# Swapping side chains on a nanobody against a DUF5615 family PIN-like protein

The target is a DUF5615 family PIN-like protein from the Terrabacteria group.

Target sequence: MLRLLSDENFNGDIVRGLFLRQPDLDLVRVQDVGLRKVDDQAILDWAANNERILLTHDRATMPDFAYERLARGEQMAGLFVVNDRMPVRQVIDELLLLIDCSEQPEWKGVVLYLPL

Starting nanobody, numbered sequentially along the chain: QVQLQESGGGLVQAGGSLRLSCAASGTIENVFLMGWYRQAPGKERELVAGISSSGRPYYADSVKGRFTISRDNAKNTVYLQMNSLKPEDTAVYYCAVRYIVRGRGSRLDPYWGQGTQVTVSS

Here is the predicted structure of the unmutated complex.
């Protein structure tokens, strides 16, 4: 089981669909943990400190912040960069594949792009 | 690099069973995931089931409880046991293996089999 964090702009239909398919999913949203309107680097720092893989649609800047973090020797539980033009059903299926078929430590320091 | 040999497809009546096999050879070290996809006429390819190297399975909602994925690591073979088949299961089924490609922008690149036809008549 993976421990996930979705950023503020992550598609809510994906989050709802994930919970419908897996009610026990360990996912929290940035807005639910008091991180509304917080910059990307603070979100990455919080995710690392709470050992959560970050879900984002931001392929323009979030990966660069993640790589800068890794270059400084800072920890990161993982970053899944989800193309915002993917069909929602495909995203849900691919994320559930990862949730069921991988372990949390396998993603440490990894930036993974979806679609798979 | 990797070669996938699929078998087990065919024609079956609704309610029946089939067992698909996918034998992997060639460069099979470091395979991260193996799985089955299907594509019905006029539809996009969709994920059916996956299995990790340690044997943890994933099932699409439409097949959960009816299909079982398993692997035999000694034979590098993945099986899909399909029970209680329905006409909507009719599709070409593709075996896939995925390697994690690490670096700047990690990926799980798929390698596809040639596909095997499953036809479920009512």
């Amino acid at each position: 089981m993976l421990r996930l964090l979705s950023d503020e702009n992550f598609n809510g239909d994906i989050v709802r669909g994930l919970f419908l398919r897996q009610p026990d999913l360990d996912l929290v949203r940035v807005q639910d943990v008091g991180l509304r309107k917080v910059d990307d680097q603070a979100i990455l720092d919080w995710a690392a400190n709470n050992e959560r893989i970050l879900l984002t649609h931001d392929r323009a800047t979030m990966p660069d912040f993640a790589y800068e973090r890794l270059a400084r020797g800072e920890q990161m539980a993982g970053l899944f960069v989800v193309n915002d033009r993917m069909p929602v059903r495909q995203v849900i299926d691919e994320l559930l594949l990862l949730i069921d078929c991988s372990e949390q430590p396998e993603w440490k320091g990894v930036v993974l792009y979806l679609p798979l | 690099q990797v070669q996938l040999q699929e078998s087990g497809g065919g024609l079956v009546q609704a309610g029946g069973s089939l067992r698909l096999s996918c034998a992997a050879s060639g460069t099979i070290e470091n395979v991260f995931l193996m799985g089955w996809y299907r594509q019905a006429p006029g539809k996009e390819r969709e994920l059916v089931a996956g299995i990790s190297s340690s044997g943890r399975p994933y099932y699409a909602d439409s097949v959960k409880g009816r299909f079982t994925i398993s692997r035999d690591n000694a034979k590098n073979t993945v099986y899909l046991q399909m029970n209680s088949l329905k006409p909507e299961d009719t599709a070409v089924y593709y075996c896939a293996v995925r390697y994690i490609v690490r670096g700047r922008g990690s990926r799980l690149d798929p390698y596809w089999g040639q596909g095997t036809q499953v036809t479920v008549s009512s």

Every structure and binding effect described here is computed, and none has been measured.

1. R98F comes out ahead of the starting nanobody in the prediction and becomes the parent sequence. In the binder's CDR3, Arg98 lies against target Leu116, and Phe98 keeps that contact with an uncharged ring that probably suits leucine better. The pose also shifts, so the gain may not be purely local. Binder Tyr37 and Arg102 gain hydrogen bonds to target Glu94 and the Glu106 backbone, respectively, while binder Arg104 loses its salt bridge to target Asp64.

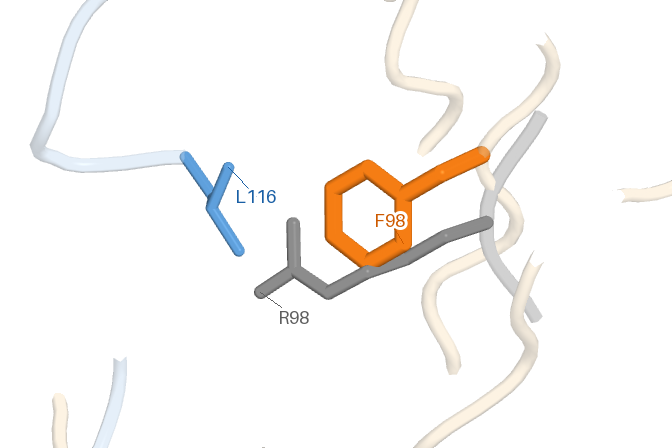
R98F beside target Leu116, with the old side chain in gray, the new one in orange and target residues in blue. Throughout, dashed lines are the polar contacts of just the one model drawn; some don't hold up in repeat predictions, and the text doesn't count them.

2. P57W+Y58R+R107I falls behind in the prediction, and the parent sequence stays. In CDR2, binder Tyr58 hydrogen-bonds to target Arg21 and Asp93 and rests against Leu96, Leu97 and Asp100. Arg58 trades those hydrogen bonds for a salt bridge to Asp100 and brings positive charge near Arg21. Binder positions 57 and 107 only graze the target before and after, so Y58R is the likeliest cause, although it is not isolated.

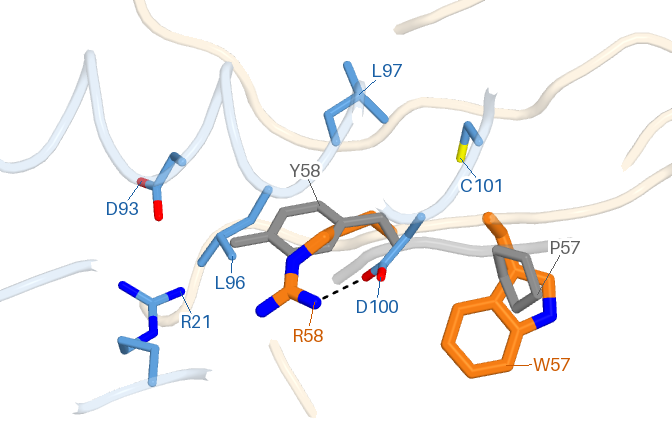
Y58R and P57W with target Arg21, Asp93, Leu96, Leu97, Asp100 and Cys101.

3. R56T comes out level in the prediction and is not kept. Arg56, in the binder's CDR2, forms a salt bridge with target Glu103 and a hydrogen bond to the Asp100 backbone, whereas Thr56 merely brushes Asp100 and Cys101. These polar links appear to add little, perhaps because water competes for them.

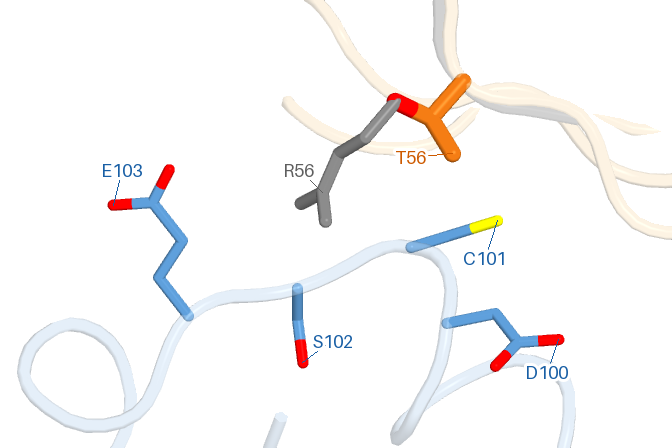
R56T with target Asp100, Cys101, Ser102 and Glu103.

4. With F32L+R104I+S106A, the variant moves ahead in the prediction and becomes the parent sequence. In CDR1, binder Leu32 meets target Ser102, Glu106 and Trp107, as Phe32 did. In CDR3, Ile104 lightly touches target Ala71, where Arg104 had no stable partner. Binder Ala106 retains the backbone hydrogen bonds to target Gly109 and Val111, which need no serine hydroxyl. The contacts change too little to explain the gain or credit any single swap.

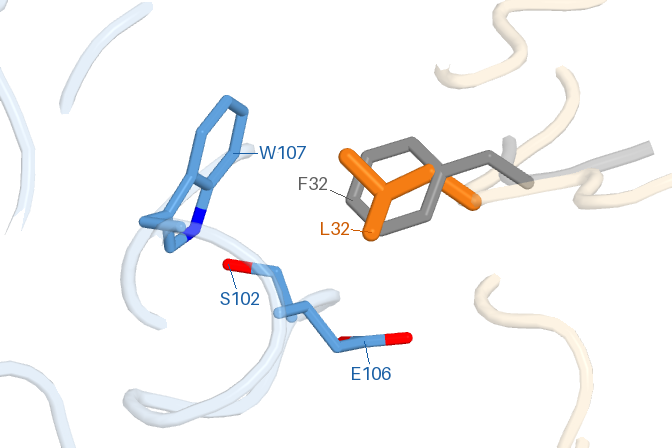
F32L with target Ser102, Glu106 and Trp107.

5. L32S+Y58T+A106I lands far behind in the prediction and is discarded. The binder's small Ser32 loses the contacts with target Ser102 and Trp107. Binder Thr58 hydrogen-bonds to target Asp100 but no longer reaches Arg21, Asp93 or Leu96. Binder Ile106 loses the backbone pairing with target Gly109 and Val111, possibly because its branched side chain does not fit. Any of these losses could contribute.

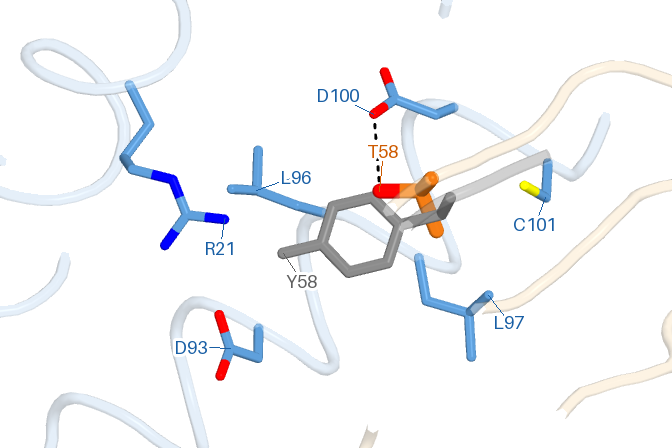
Y58T with target Arg21, Asp93, Leu96, Leu97, Asp100 and Cys101.

6. The prediction puts P57T+D109Y+P110L behind the parent sequence, which stands. Binder position 57 remains marginal, and position 109 has no lasting contact as either residue. Binder Leu110 gains a contact with target Leu116, but the hydrogen bond from binder Tyr37 to target Glu94 disappears. Removing Pro110 may loosen CDR3, though the contacts do not settle the cause.

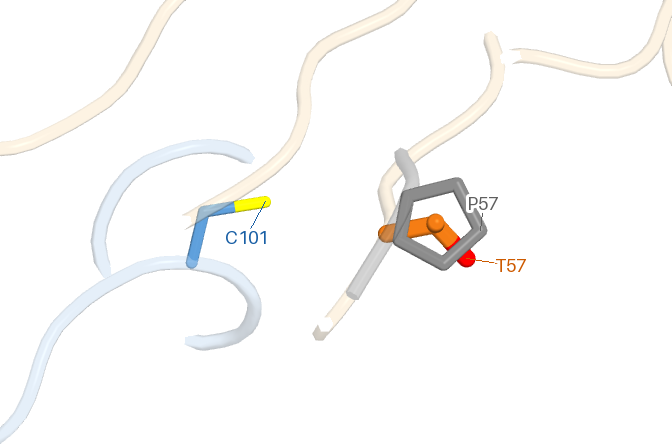
P57T beside target Cys101.

7. L33I+Y58D+F98M comes out far behind in the prediction and is dropped. Binder Ile33 preserves the contacts with target Leu97 and Cys101, and Met98 preserves the one with Leu116. Binder Asp58, however, gives up the tyrosine's hydrogen bonds and sets a negative charge beside target Asp100. That repulsion and the missing ring are plausible causes, though the other swaps may share the cost.

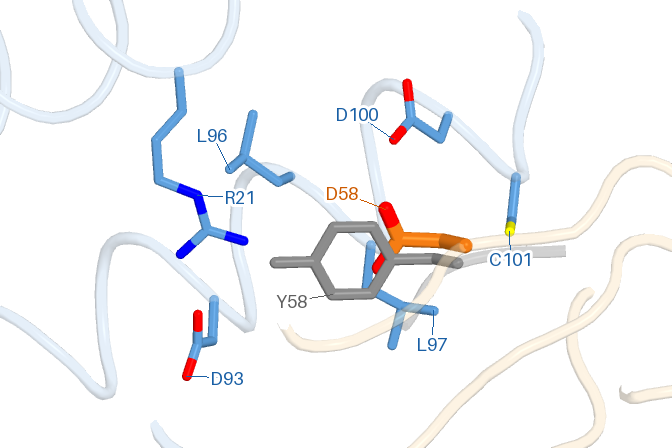
Y58D with target Arg21, Asp93, Leu96, Leu97, Asp100 and Cys101.

8. G105P pulls ahead in the prediction and joins the parent sequence. Gly105, in the binder's CDR3, only skims target Tyr67, Leu70 and Gly109, while Pro105 settles against Val111. Binder Ile104 now meets target Tyr67, and framework Arg45 hydrogen-bonds to the backbone of target Leu116, although binder Arg102 loses its hydrogen bonds. Filling the space beside Val111 with a nonpolar side chain probably helps, as may a less flexible loop.

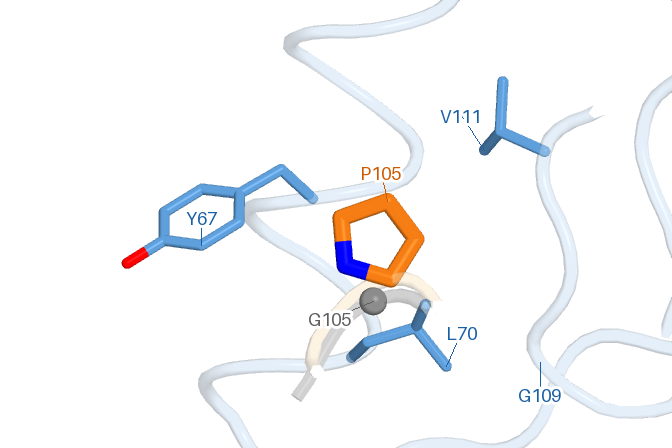
G105P with target Tyr67, Leu70, Gly109 and Val111.

9. R56Y ties with the parent sequence in the prediction and is not adopted. Binder Tyr56 leans on target Asp100, replacing the arginine's hydrogen bond there and giving up the salt bridge to Glu103. As with threonine, the charge seems dispensable.

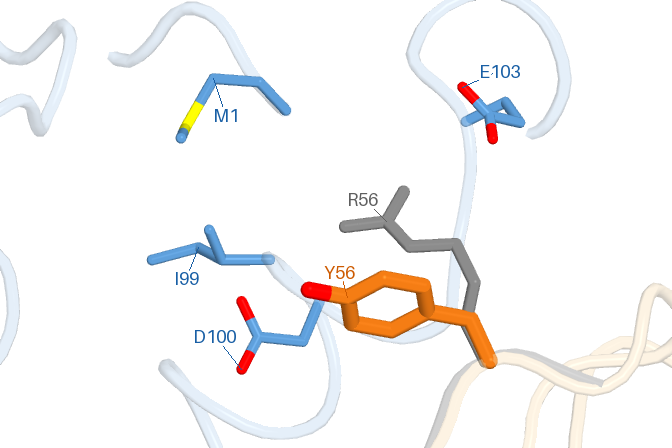
R56Y with target Met1, Ile99, Asp100 and Glu103.

10. P57T alone comes out even in the prediction, so the binder keeps Pro57. Either residue makes only glancing contact with target Asp100 and Cys101. This suggests that the setback in variant 6 came from D109Y, P110L or the combination, although the parent sequence has since changed.

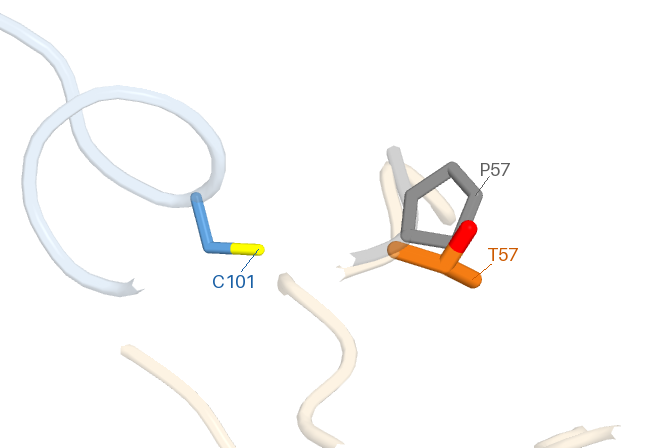
P57T beside target Cys101.

11. F98Y is neither ahead nor behind in the prediction, and Phe98 stays. The binder's ring lies against target Leu116 in both cases. The added hydroxyl finds no target partner, so the ring is probably the useful part.

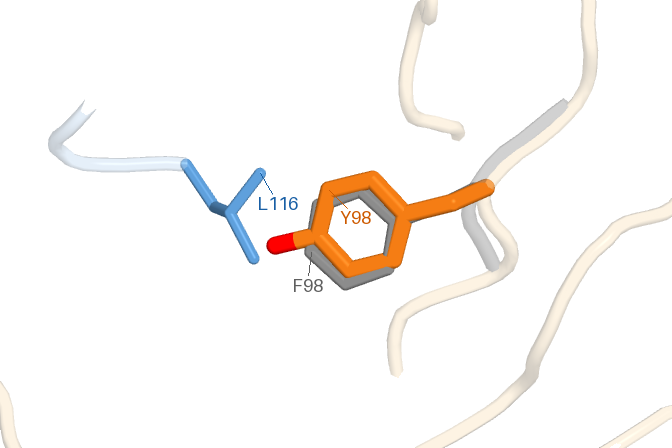
F98Y beside target Leu116.

12. L33V+S52E+I100A drops far behind in the prediction and is set aside. In the parent sequence, binder Leu33 contacts target Leu97 and Cys101, Ser52 sits against Cys101, and Ile100 brushes Glu106 and Val110. The variant has no reliable modelled placement, so its contacts cannot be read. One possibility is that Glu52 is too large and too negative for a spot near target Asp100.

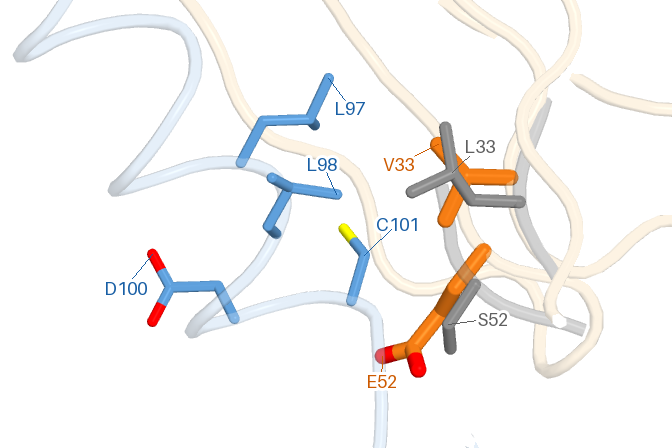
L33V and S52E with target Leu97, Leu98, Asp100 and Cys101.

13. For P105V the prediction is a draw, and Pro105 remains. Binder Val105 keeps the contact with target Val111 and adds Tyr67 and Leu70. Valine's wider contact may make up for proline's rigidity, or a compact nonpolar side chain may be all this position needs.

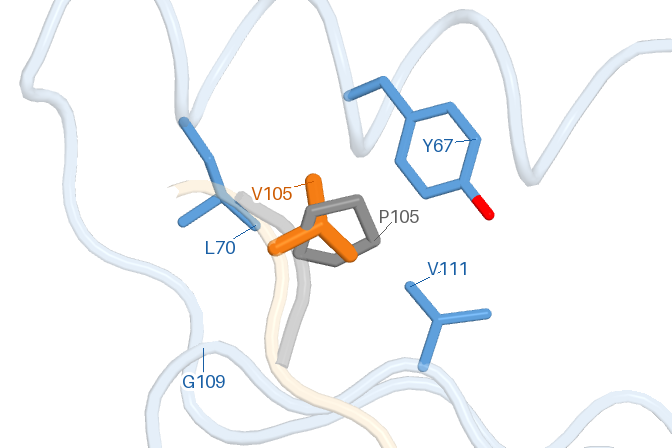
P105V with target Tyr67, Leu70, Gly109 and Val111.

14. S52T comes out behind in the prediction, leaving the parent sequence unchanged. In the binder's CDR2, Thr52 contacts target Cys101 just as Ser52 does, so the contacts do not explain the loss. The extra methyl group may crowd a tight site, which would also fit the result for the variant carrying Glu52.

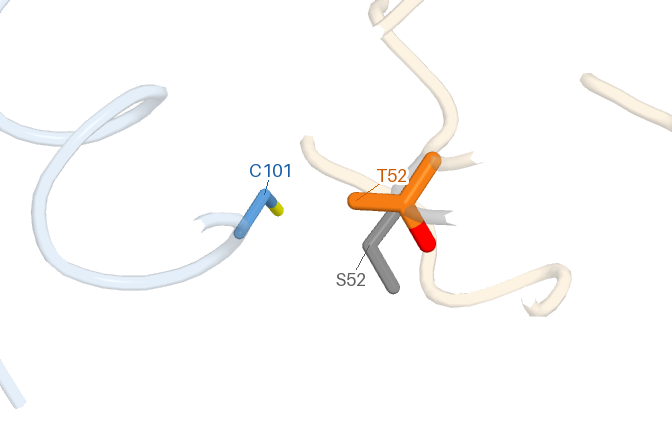
S52T beside target Cys101.

15. L33N ends up far behind in the prediction and is not carried forward. Binder Asn33 still touches target Cys101 but loses Leu97, and the hydrogen bond from binder Arg45 to target Leu116 also goes. Asparagine is close to leucine in size, so the likely problem is a polar amide facing a nonpolar stretch of the target's helix.

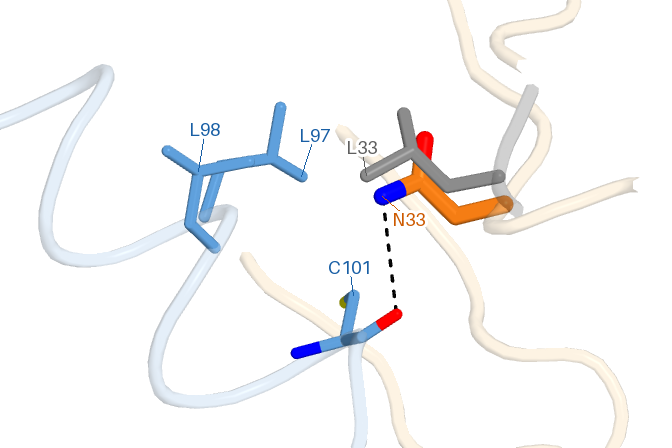
L33N with target Leu97, Leu98 and Cys101.

16. L33V keeps pace with the parent sequence in the prediction but does not replace it. Though smaller than leucine, binder Val33 holds both target Leu97 and Cys101, which supports a need for nonpolar character over exact size. It also points toward S52E, I100A or the combination as the trouble in variant 12.

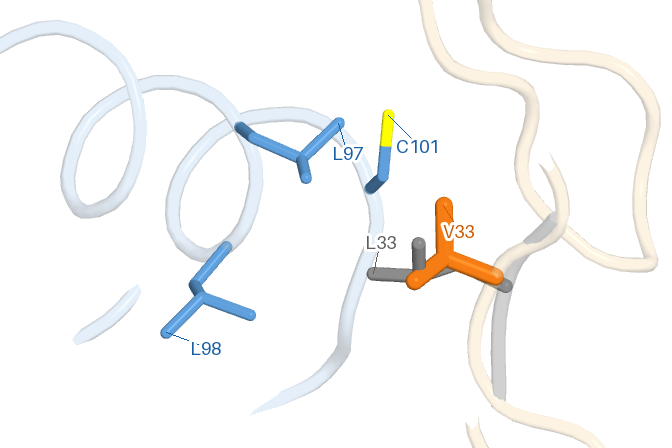
L33V with target Leu97, Leu98 and Cys101.

17. The prediction shows I104L on a par with the parent sequence, so Ile104 stays. Binder Ile104 rests against target Tyr67 and Leu70, while Leu104 keeps only Leu70. This patch appears to accept either aliphatic shape.

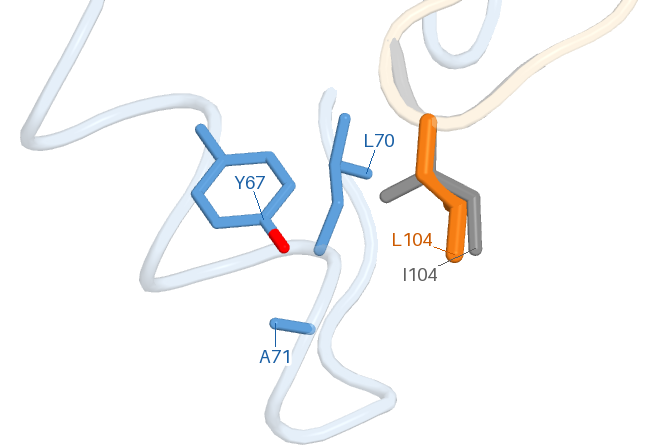
I104L with target Tyr67, Leu70 and Ala71.

18. L33F comes out about level in the prediction and is not kept. Binder Phe33 extends beyond target Leu97 and Cys101 to Leu98 and Leu116, while neighbouring binder Leu32 loses target Ser102. The site has room for a ring, but broader contact brings no clear predicted benefit.

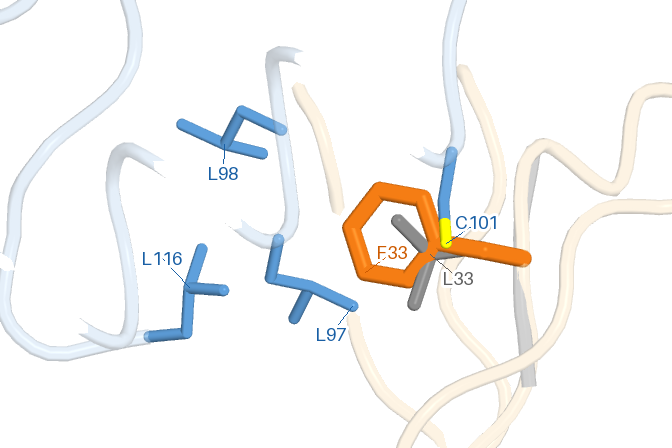
L33F with target Leu97, Leu98, Cys101 and Leu116.

The best design is variant 8, which carries F32L+R98F+R104I+G105P+S106A. It comes out far ahead of the starting nanobody in the prediction, with a confidently modelled interface.

Final sequence: QVQLQESGGGLVQAGGSLRLSCAASGTIENVLLMGWYRQAPGKERELVAGISSSGRPYYADSVKGRFTISRDNAKNTVYLQMNSLKPEDTAVYYCAVFYIVRGIPARLDPYWGQGTQVTVSS

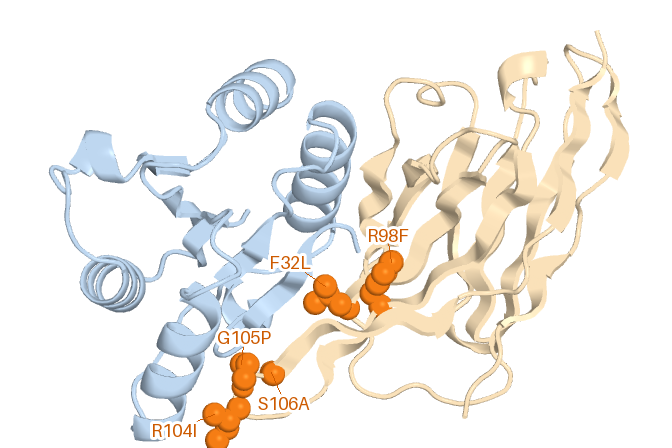
The whole final complex, with the target in pale blue, the binder in pale orange and the side chains that differ from the start as orange spheres.

Against this target, the predictions favor nonpolar cover for the helix bearing Leu97 and Cys101. Binder position 33 needs a hydrophobic side chain, with leucine, valine and phenylalanine all serving, and position 52 does best as a small serine. Tyr58 is worth keeping, since it combines contact along that helix with hydrogen bonds to target Arg21 and Asp93. Every variant replacing it falls behind, though always alongside other swaps. Nearby, binder Leu32 covers target Trp107.

In CDR3, the predictions favor an aromatic ring at position 98 against target Leu116, isoleucine or leucine at 104 against Leu70, and proline or valine at 105 against Val111. A small residue at binder position 106 appears to preserve the backbone pairing with target Gly109 and Val111. The framework adds polar links, from binder Tyr37 to target Glu94, Glu46 to Arg89 and Asp61 to Arg21, though none is tested directly.

Binder positions 56 and 57 tolerate the single swaps tried but gain nothing from them. The predictions argue against a polar residue at 33 and extra bulk at 52 and, less certainly, against a charge at 58 or a bulky side chain at 106.